# Side-chain changes in a minibinder against bacterial DNA-binding protein HU

The target is the bacterial DNA-binding protein HU.

Target sequence: MNKNELISAMSGASNLSQTQCTEALQTFINTVTGELKNGSEVKIIGFGTFKISKRKATTGRNPQTGAAIQIPASNQPKFSAGKALKEAVN

Starting minibinder sequence: QSEEISKRNLETLREFVTTAKEILRKIENGEYSNPKFGRIIVIFYLIALAIMAKKDPDPKVRAKLEKAAERMQAAALGGGVAALEDM

Co-folded model of the target and the binder:
């Protein structure tokens, strides 16, 4: 299911227009992205939490040459499912 | 199996209504940090309830879910927490 198909399913399941569902979904995506970029989490009761897991800069090894390599720090977007979602898929 | 589906859906309904009331009260009191986002979450709750209302095996539960989705739509589009207070 792609974004447009999701919007159509949202509109078909509700009394909301496709335009209203497009705006809601785009605002959701943009807001979650912005909050994570600012270091904030987004918790949605009944679903889960969007968060950043910070990966520290480390020194690793090239497994083929054995040479030291630098692995830079990074921000890893993560999703942690809440209880309701975990139960629903089981 | 059908009874467990309906029980879980009624639990979800209760959780969504409670949370939507909290979000909307905080928006109305100026206590919610992002009011536009809070209303989007309420919109997502109403859509989820409307989908559940089409699928729940018990006609009485389907009616409750449909009514809740209609009330949440009214709340999200301007009615505020008042649209949910008797739920």
């Amino acid at each position: 299911m792609n974004k447009n198909e999701l919007i159509s399913a949202m509109s078909g399941a509700s009394n909301l227009s496709q335009t209203q569902c497009t705006e809601a979904l785009q605002t959701f995506i943009n807001t979650v992205t912005g909050e994570l970029k600012n270091g904030s989490e987004v918790k949605i009761i009944g679903f889960g939490t969007f968060k950043i897991s910070k990966r520290k800069a480390t020194t690793g090894r090239n497994p083929q040459t054995g040479a030291a390599i630098q692995i830079p720090a990074s921000n890893q977007p993560k999703f942690s499912a809440g209880k309701a979602l975990k139960e629903a898929v089981n | 199996q059908s009874e467990e589906i309906s029980k879980r859906n009624l639990e979800t309904l209760r959780e969504f209504v409670t949370t939507a009331k909290e979000i909307l009260r905080k928006i109305e009191n100026g206590e919610y940090s992002n009011p536009k986002f809070g209303r989007i979450i309420v919109i997502f709750y109403l859509i989820a309830l409307a989908i559940m209302a089409k699928k729940d095996p018990d006609p009485k539960v389907r009616a409750k879910l449909e009514k809740a989705a209609e009330r949440m739509q009214a709340a999200a589009l301007g009615g505020g927490v008042a649209a949910l207070e008797d739920m």

All structures and binding outcomes described here are computed predictions rather than measurements.

## Candidate 1

Changing binder phenylalanine 16 to leucine, in helix 1, weakens the modelled interaction. Neither this candidate nor the starting design is placed reliably on HU, so contacts cannot explain the difference. The starting design remains the current lead.

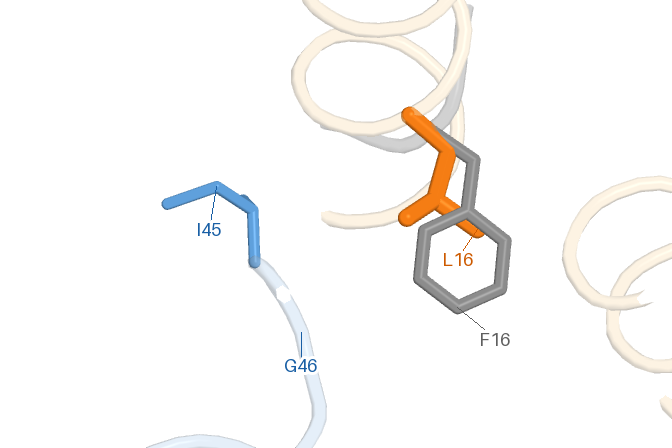
Phenylalanine 16 to leucine, with the old side chain in gray, the new one in orange, and target Ile45 and Gly46 in blue. These views use one predicted model apiece and draw its polar contacts as dashes; some don't hold up in repeat predictions, and the text doesn't count them.

## Candidate 2

With binder tyrosine 45 changed to histidine, in helix 2, the modelled interaction gets weaker. The binding geometry is again too uncertain to suggest a cause.

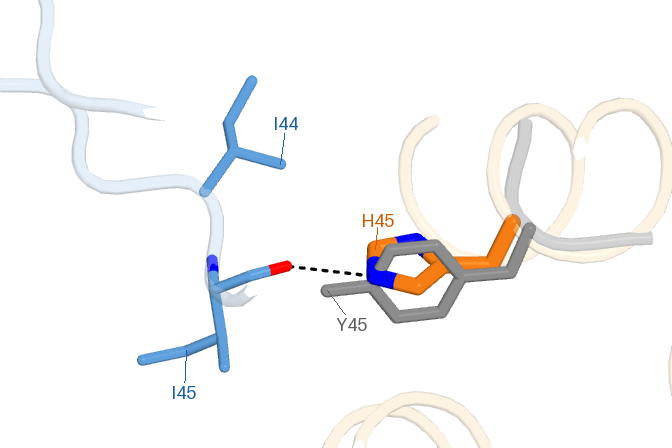
Tyrosine 45 to histidine, beside target Ile44 and Ile45.

## Candidate 3

Together, threonine 19 to aspartate and isoleucine 40 to threonine make the modelled interaction much stronger. The binder now takes a well-defined position, with its Asp19 (helix 1) against target Ile45 and its Thr40 (helix 2) against Ala24 and Phe28 on a target helix. The smaller threonine may fit there better than isoleucine, but neither change is tested alone. Both are carried forward in the current lead.

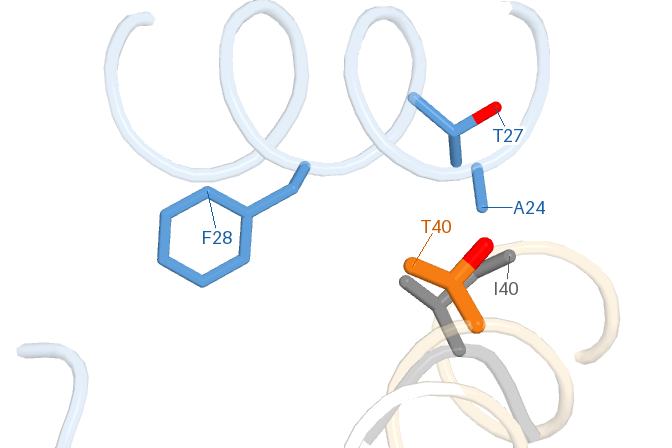
Isoleucine 40 to threonine, with target Ala24, Thr27 and Phe28.

## Candidate 4

The modelled interaction weakens on changing alanine 48 to glycine. Neither residue makes a lasting contact with HU, so the cost may be indirect: flexible glycine could destabilize binder helix 2.

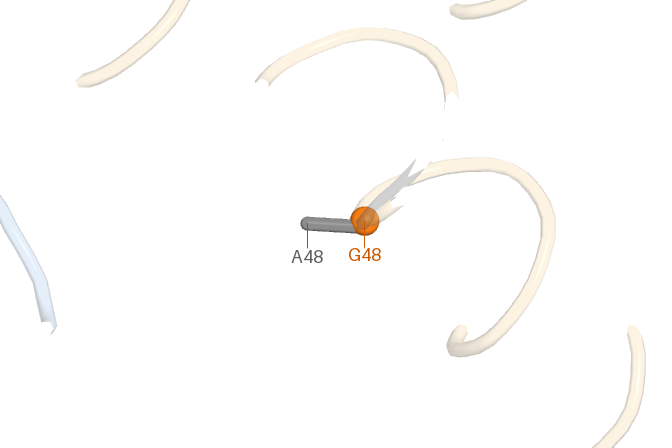
Alanine 48 to glycine, with no target residue near enough to show.

## Candidate 5

Pairing threonine 40 to glutamine with isoleucine 43 to tryptophan gives a much weaker modelled interaction. In the current lead, both positions rest on target Ala24, and binder Thr40 also meets target Phe28. The candidate has no dependable placement. Larger side chains may crowd this helix-to-helix contact, though either change could be responsible.

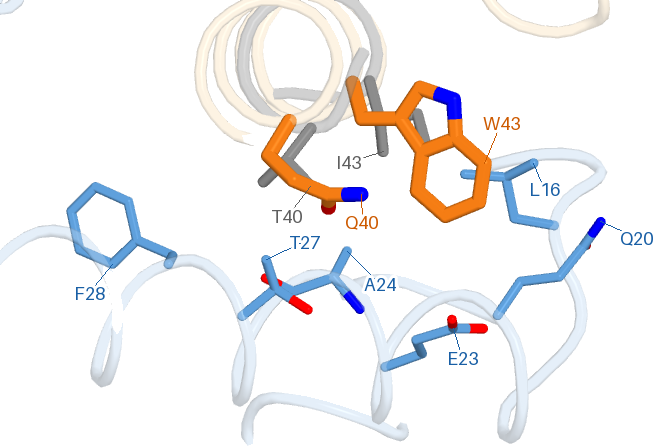
Threonine 40 to glutamine and isoleucine 43 to tryptophan, with target residues including Leu16, Ala24 and Phe28.

## Candidate 6

Glutamate 15 to tyrosine, combined with isoleucine 51 to tryptophan, greatly weakens the modelled interaction. Beforehand, binder Glu15 grazes target Ile45 and binder Ile51 sits against target Ala13; afterwards, the arrangement of the complex is uncertain. Tryptophan may be too bulky beside Ala13, but its effect cannot be separated from that of the tyrosine.

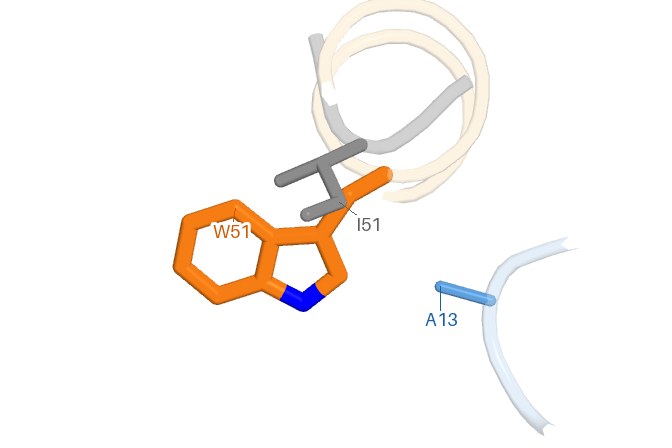
Isoleucine 51 to tryptophan, beside target Ala13.

## Candidate 7

Changing glutamate 15 to valine leaves the modelled interaction much weaker. Both side chains only brush target Ile45, but the neighbouring binder Phe16 loses its packing against that residue. Valine branches close to the backbone and suits helices less well, so it may disturb how helix 1 presents Phe16.

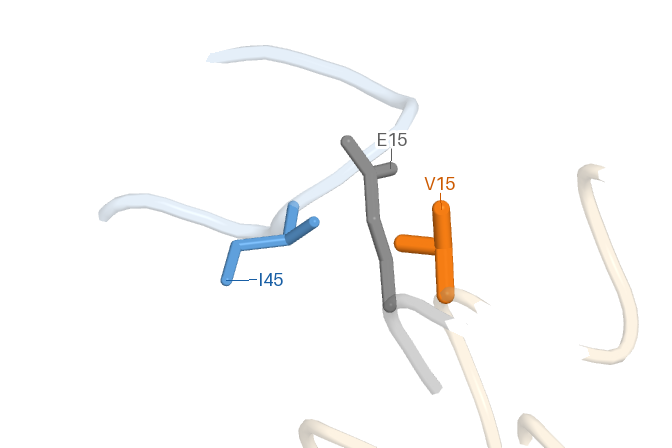
Glutamate 15 to valine, beside target Ile45.

## Candidate 8

With glutamine 73 changed to arginine, in helix 3, the modelled interaction gets stronger. Where glutamine lies against target Leu16, arginine forms hydrogen bonds to the backbone of target Ser14 and Asn15. Its length and hydrogen-bond donors probably suit the carbonyls exposed where the target helix gives way to a loop.

Elsewhere, binder Arg8 gains packing against target Glu87, as does binder Leu46 against target Ser14, while binder Ile47 loses it with target Leu16. Arg73 joins Asp19 and Thr40 in the current lead.

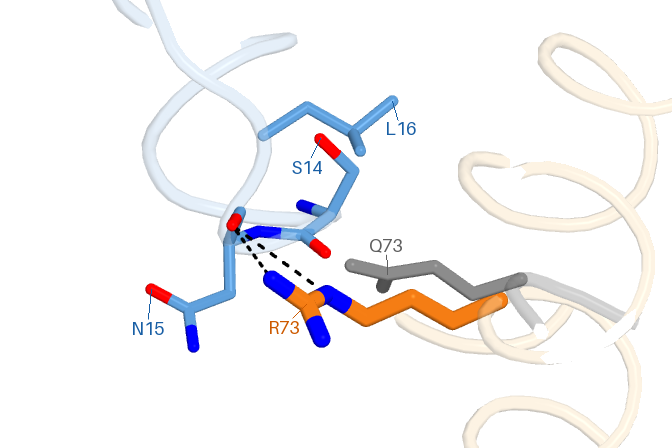
Glutamine 73 to arginine, with target Ser14, Asn15 and Leu16.

## Candidate 9

This candidate changes phenylalanine 16 to alanine and isoleucine 41 to threonine, and its modelled interaction is much weaker. Alanine scarcely reaches target Ile45, which the phenylalanine ring rests against, and position 41 loses a faint contact with target Ile44. New packing between binder Tyr45 and target Ile45 does not compensate. Lost hydrophobic surface is a plausible cause, with the share of each change unknown.

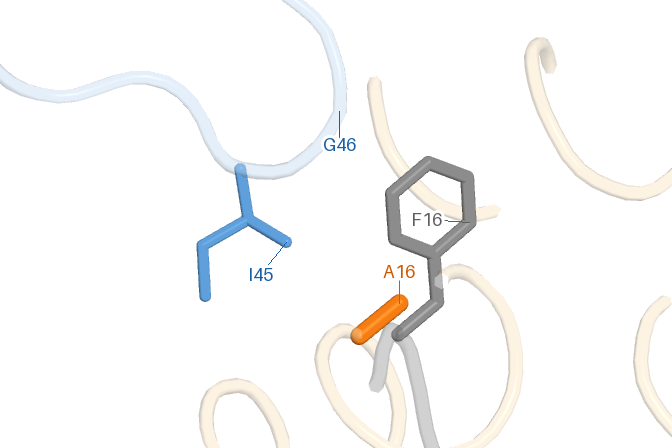
Phenylalanine 16 to alanine, with target Ile45 and Gly46.

## Candidate 10

When phenylalanine 37 to histidine accompanies alanine 50 to threonine, the modelled interaction weakens sharply. In the current lead, binder Phe37 lies against target Phe28 and Thr31, while binder Ala50 just reaches target Ala13. The candidate cannot be positioned reliably. A polar ring may suit Phe28 poorly, and threonine may add unwelcome bulk near Ala13.

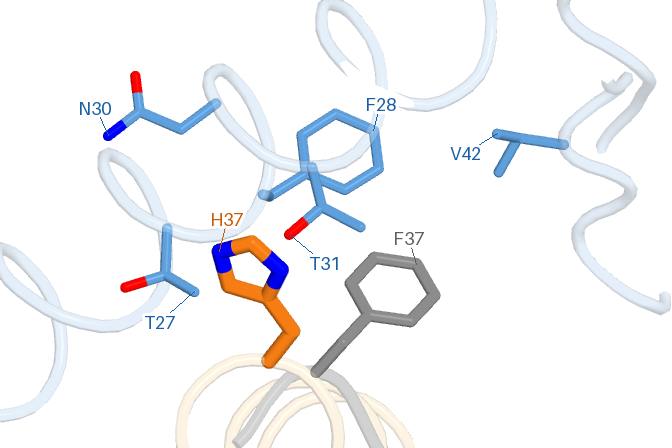
Phenylalanine 37 to histidine, with target residues including Phe28, Thr31 and Val42.

## Candidate 11

Glutamate 15 to proline yields a weaker modelled interaction. In the current lead, binder Glu15 sits against target Ile45, whereas proline makes only glancing contact. Proline, like valine, is a poorer helix former than glutamate, although that does not explain why valine costs the earlier lead more.

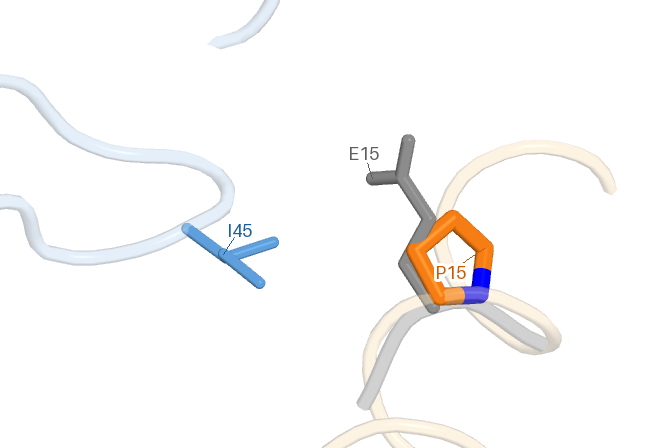
Glutamate 15 to proline, beside target Ile45.

## Candidate 12

Changing leucine 46 to glutamine weakens the modelled interaction. Leucine fits against target Ser14 and Leu16, while glutamine only skims these and Asn15, suggesting that the site prefers a nonpolar side chain.

Contacts also shift along helix 2: binder Thr40 loses target Phe28, and binder Ile43 loses target Leu16 and Ala24. Binder Ile41 and Ile47 pick up target Phe28 and Leu16 respectively, and binder Lys54 hydrogen-bonds to the backbone of target Gly12, without offsetting the losses.

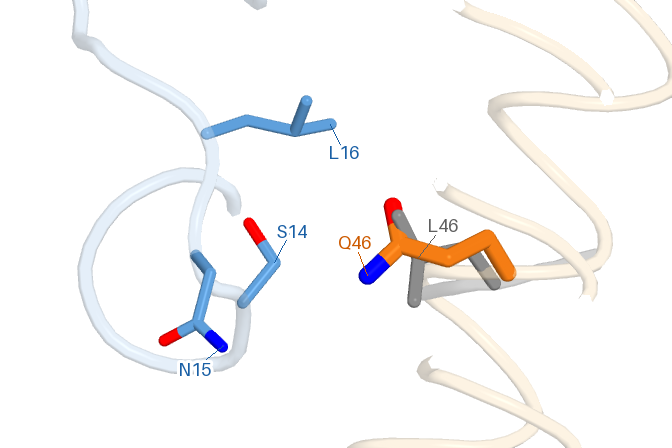
Leucine 46 to glutamine, with target Ser14, Asn15 and Leu16.

## Candidate 13

Arginine 8 to glutamate and aspartate 19 to proline jointly make the modelled interaction much weaker. The charge reversal removes packing and a salt bridge with target Glu87. Proline still meets target Ile45, but binder Glu15 and Phe16 lose their hold on it, perhaps because helix 1 distorts. Added contacts from binder Phe37 and Ile41 do not make up the difference, and either change could dominate.

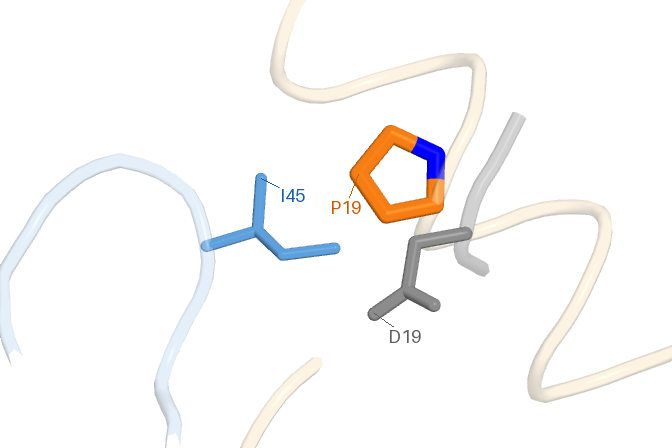
Aspartate 19 to proline, beside target Ile45.

## Candidate 14

After a change of phenylalanine 37 to isoleucine, the modelled interaction is much weaker. Without the ring that rests on target Phe28 and Thr31, the binder has no well-defined placement. Isoleucine is also hydrophobic, so the reach and flat aromatic shape of phenylalanine probably matter.

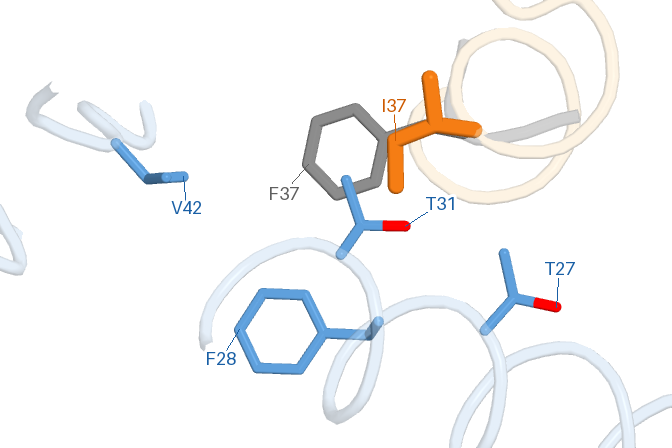
Phenylalanine 37 to isoleucine, with target Thr27, Phe28, Thr31 and Val42.

## Candidate 15

Aspartate 19 to isoleucine makes the modelled interaction weaker. Both residues lie against target Ile45, but binder Phe16 moves from that residue to target Gly46, and binder Ile51 loses target Ala13. Binder Ile41 gains packing with target Ile44, and binder Tyr45 a hydrogen bond to the target Ile45 backbone. This rearrangement appears to cost more than a hydrophobic partner for Ile45 provides.

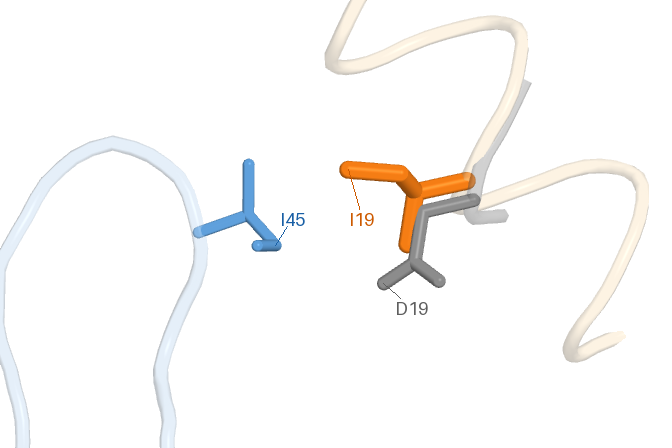
Aspartate 19 to isoleucine, beside target Ile45.

## Candidate 16

Combining arginine 8 to isoleucine with leucine 77 to alanine greatly weakens the modelled interaction. Isoleucine cannot form the salt bridge and hardly reaches target Glu87. On helix 3, alanine loses the contact with target Leu16, and binder Arg73 loses its hydrogen bond to target Asn15. Both sites plausibly contribute.

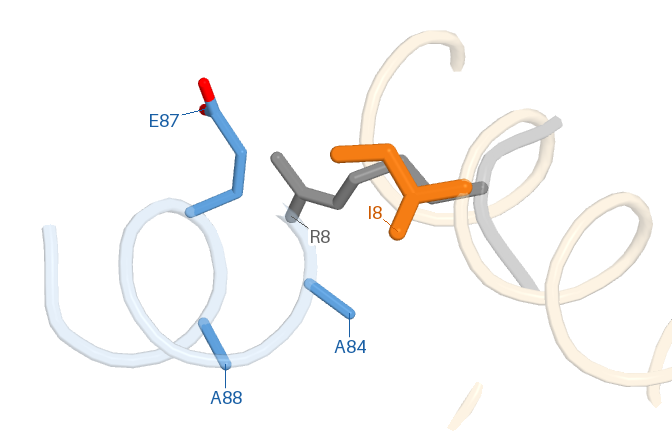
Arginine 8 to isoleucine, with target Ala84, Glu87 and Ala88.

## Candidate 17

With phenylalanine 16 changed to histidine, the modelled interaction gets weaker. Close packing against target Ile45 gives way to marginal contact with Ile45 and Gly46. Binder Glu15 also loses its packing there, and binder Arg8 its salt bridge. Taken with the leucine and alanine variants, this suggests a preference for a large nonpolar ring.

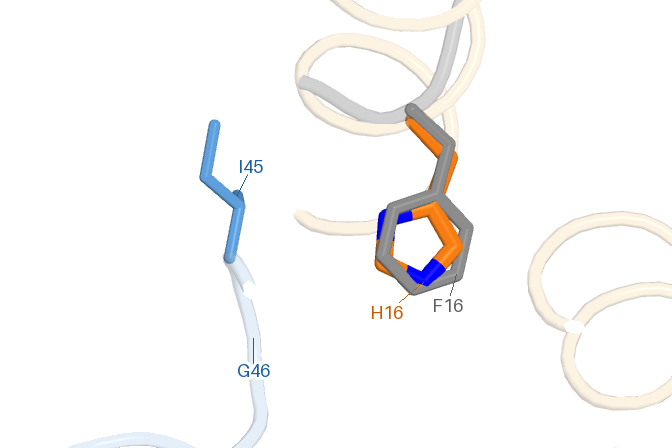
Phenylalanine 16 to histidine, with target Ile45 and Gly46.

## Candidate 18

Changing arginine 8 to lysine leaves the modelled interaction essentially unchanged. Lysine keeps the salt bridge to target Glu87 without arginine's additional packing, so the positive charge appears to be what counts. The current lead retains arginine.

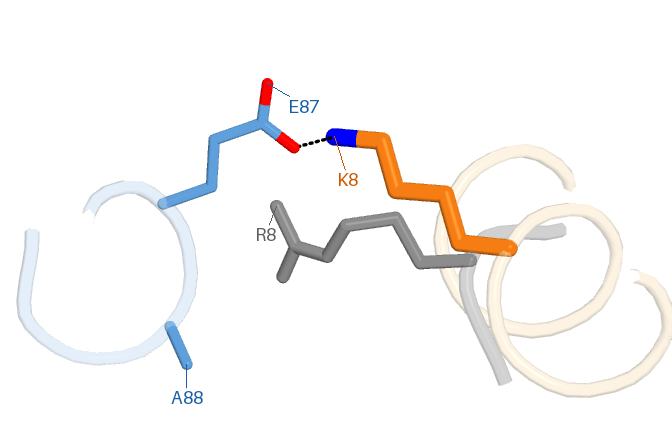
Arginine 8 to lysine, with target Glu87 and Ala88.

## Final design and interface preferences

Candidate 8 is the best design overall, with a much stronger modelled interaction than the start and a confidently predicted interface. It carries threonine 19 to aspartate, isoleucine 40 to threonine and glutamine 73 to arginine.

Final minibinder sequence: QSEEISKRNLETLREFVTDAKEILRKIENGEYSNPKFGRTIVIFYLIALAIMAKKDPDPKVRAKLEKAAERMRAAALGGGVAALEDM

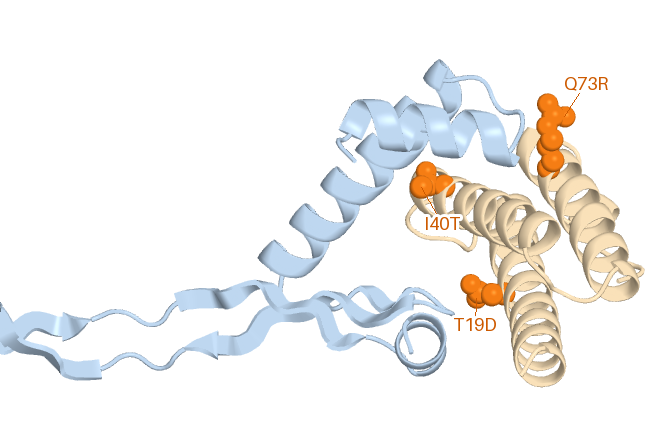
The final complex, with HU in pale blue, the binder in pale orange and the side chains that differ from the start as orange spheres.

The predictions favor a largely hydrophobic face on binder helix 2, covering target Met10, Ala13, Leu16, Ala24 and Phe28. Single changes support phenylalanine at binder position 37 and nonpolar leucine at 46. Compact Thr40 and aliphatic Ile43 and Ile51 are supported only by paired changes, while Lys36, Phe44 and Ile47 make contacts but are untested.

On helix 1, the predictions favor a positive charge at position 8 opposite target Glu87, and Phe16 flanked by Glu15 and Asp19 around target Ile45. On helix 3, they favor arginine at 73 reaching the backbone of target Ser14 and Asn15, and probably leucine at 77 against target Leu16.

They disfavor shrinking the hydrophobic contacts at binder positions 16 and 37, adding polarity at 16 or 46, and, less certainly, adding bulk at 40, 43 or 51 or removing the positive charge at 8. They also argue against glycine at 48, and against proline or a branched hydrophobic residue at 15 or 19, where the shape of the helix may matter as much as direct contact.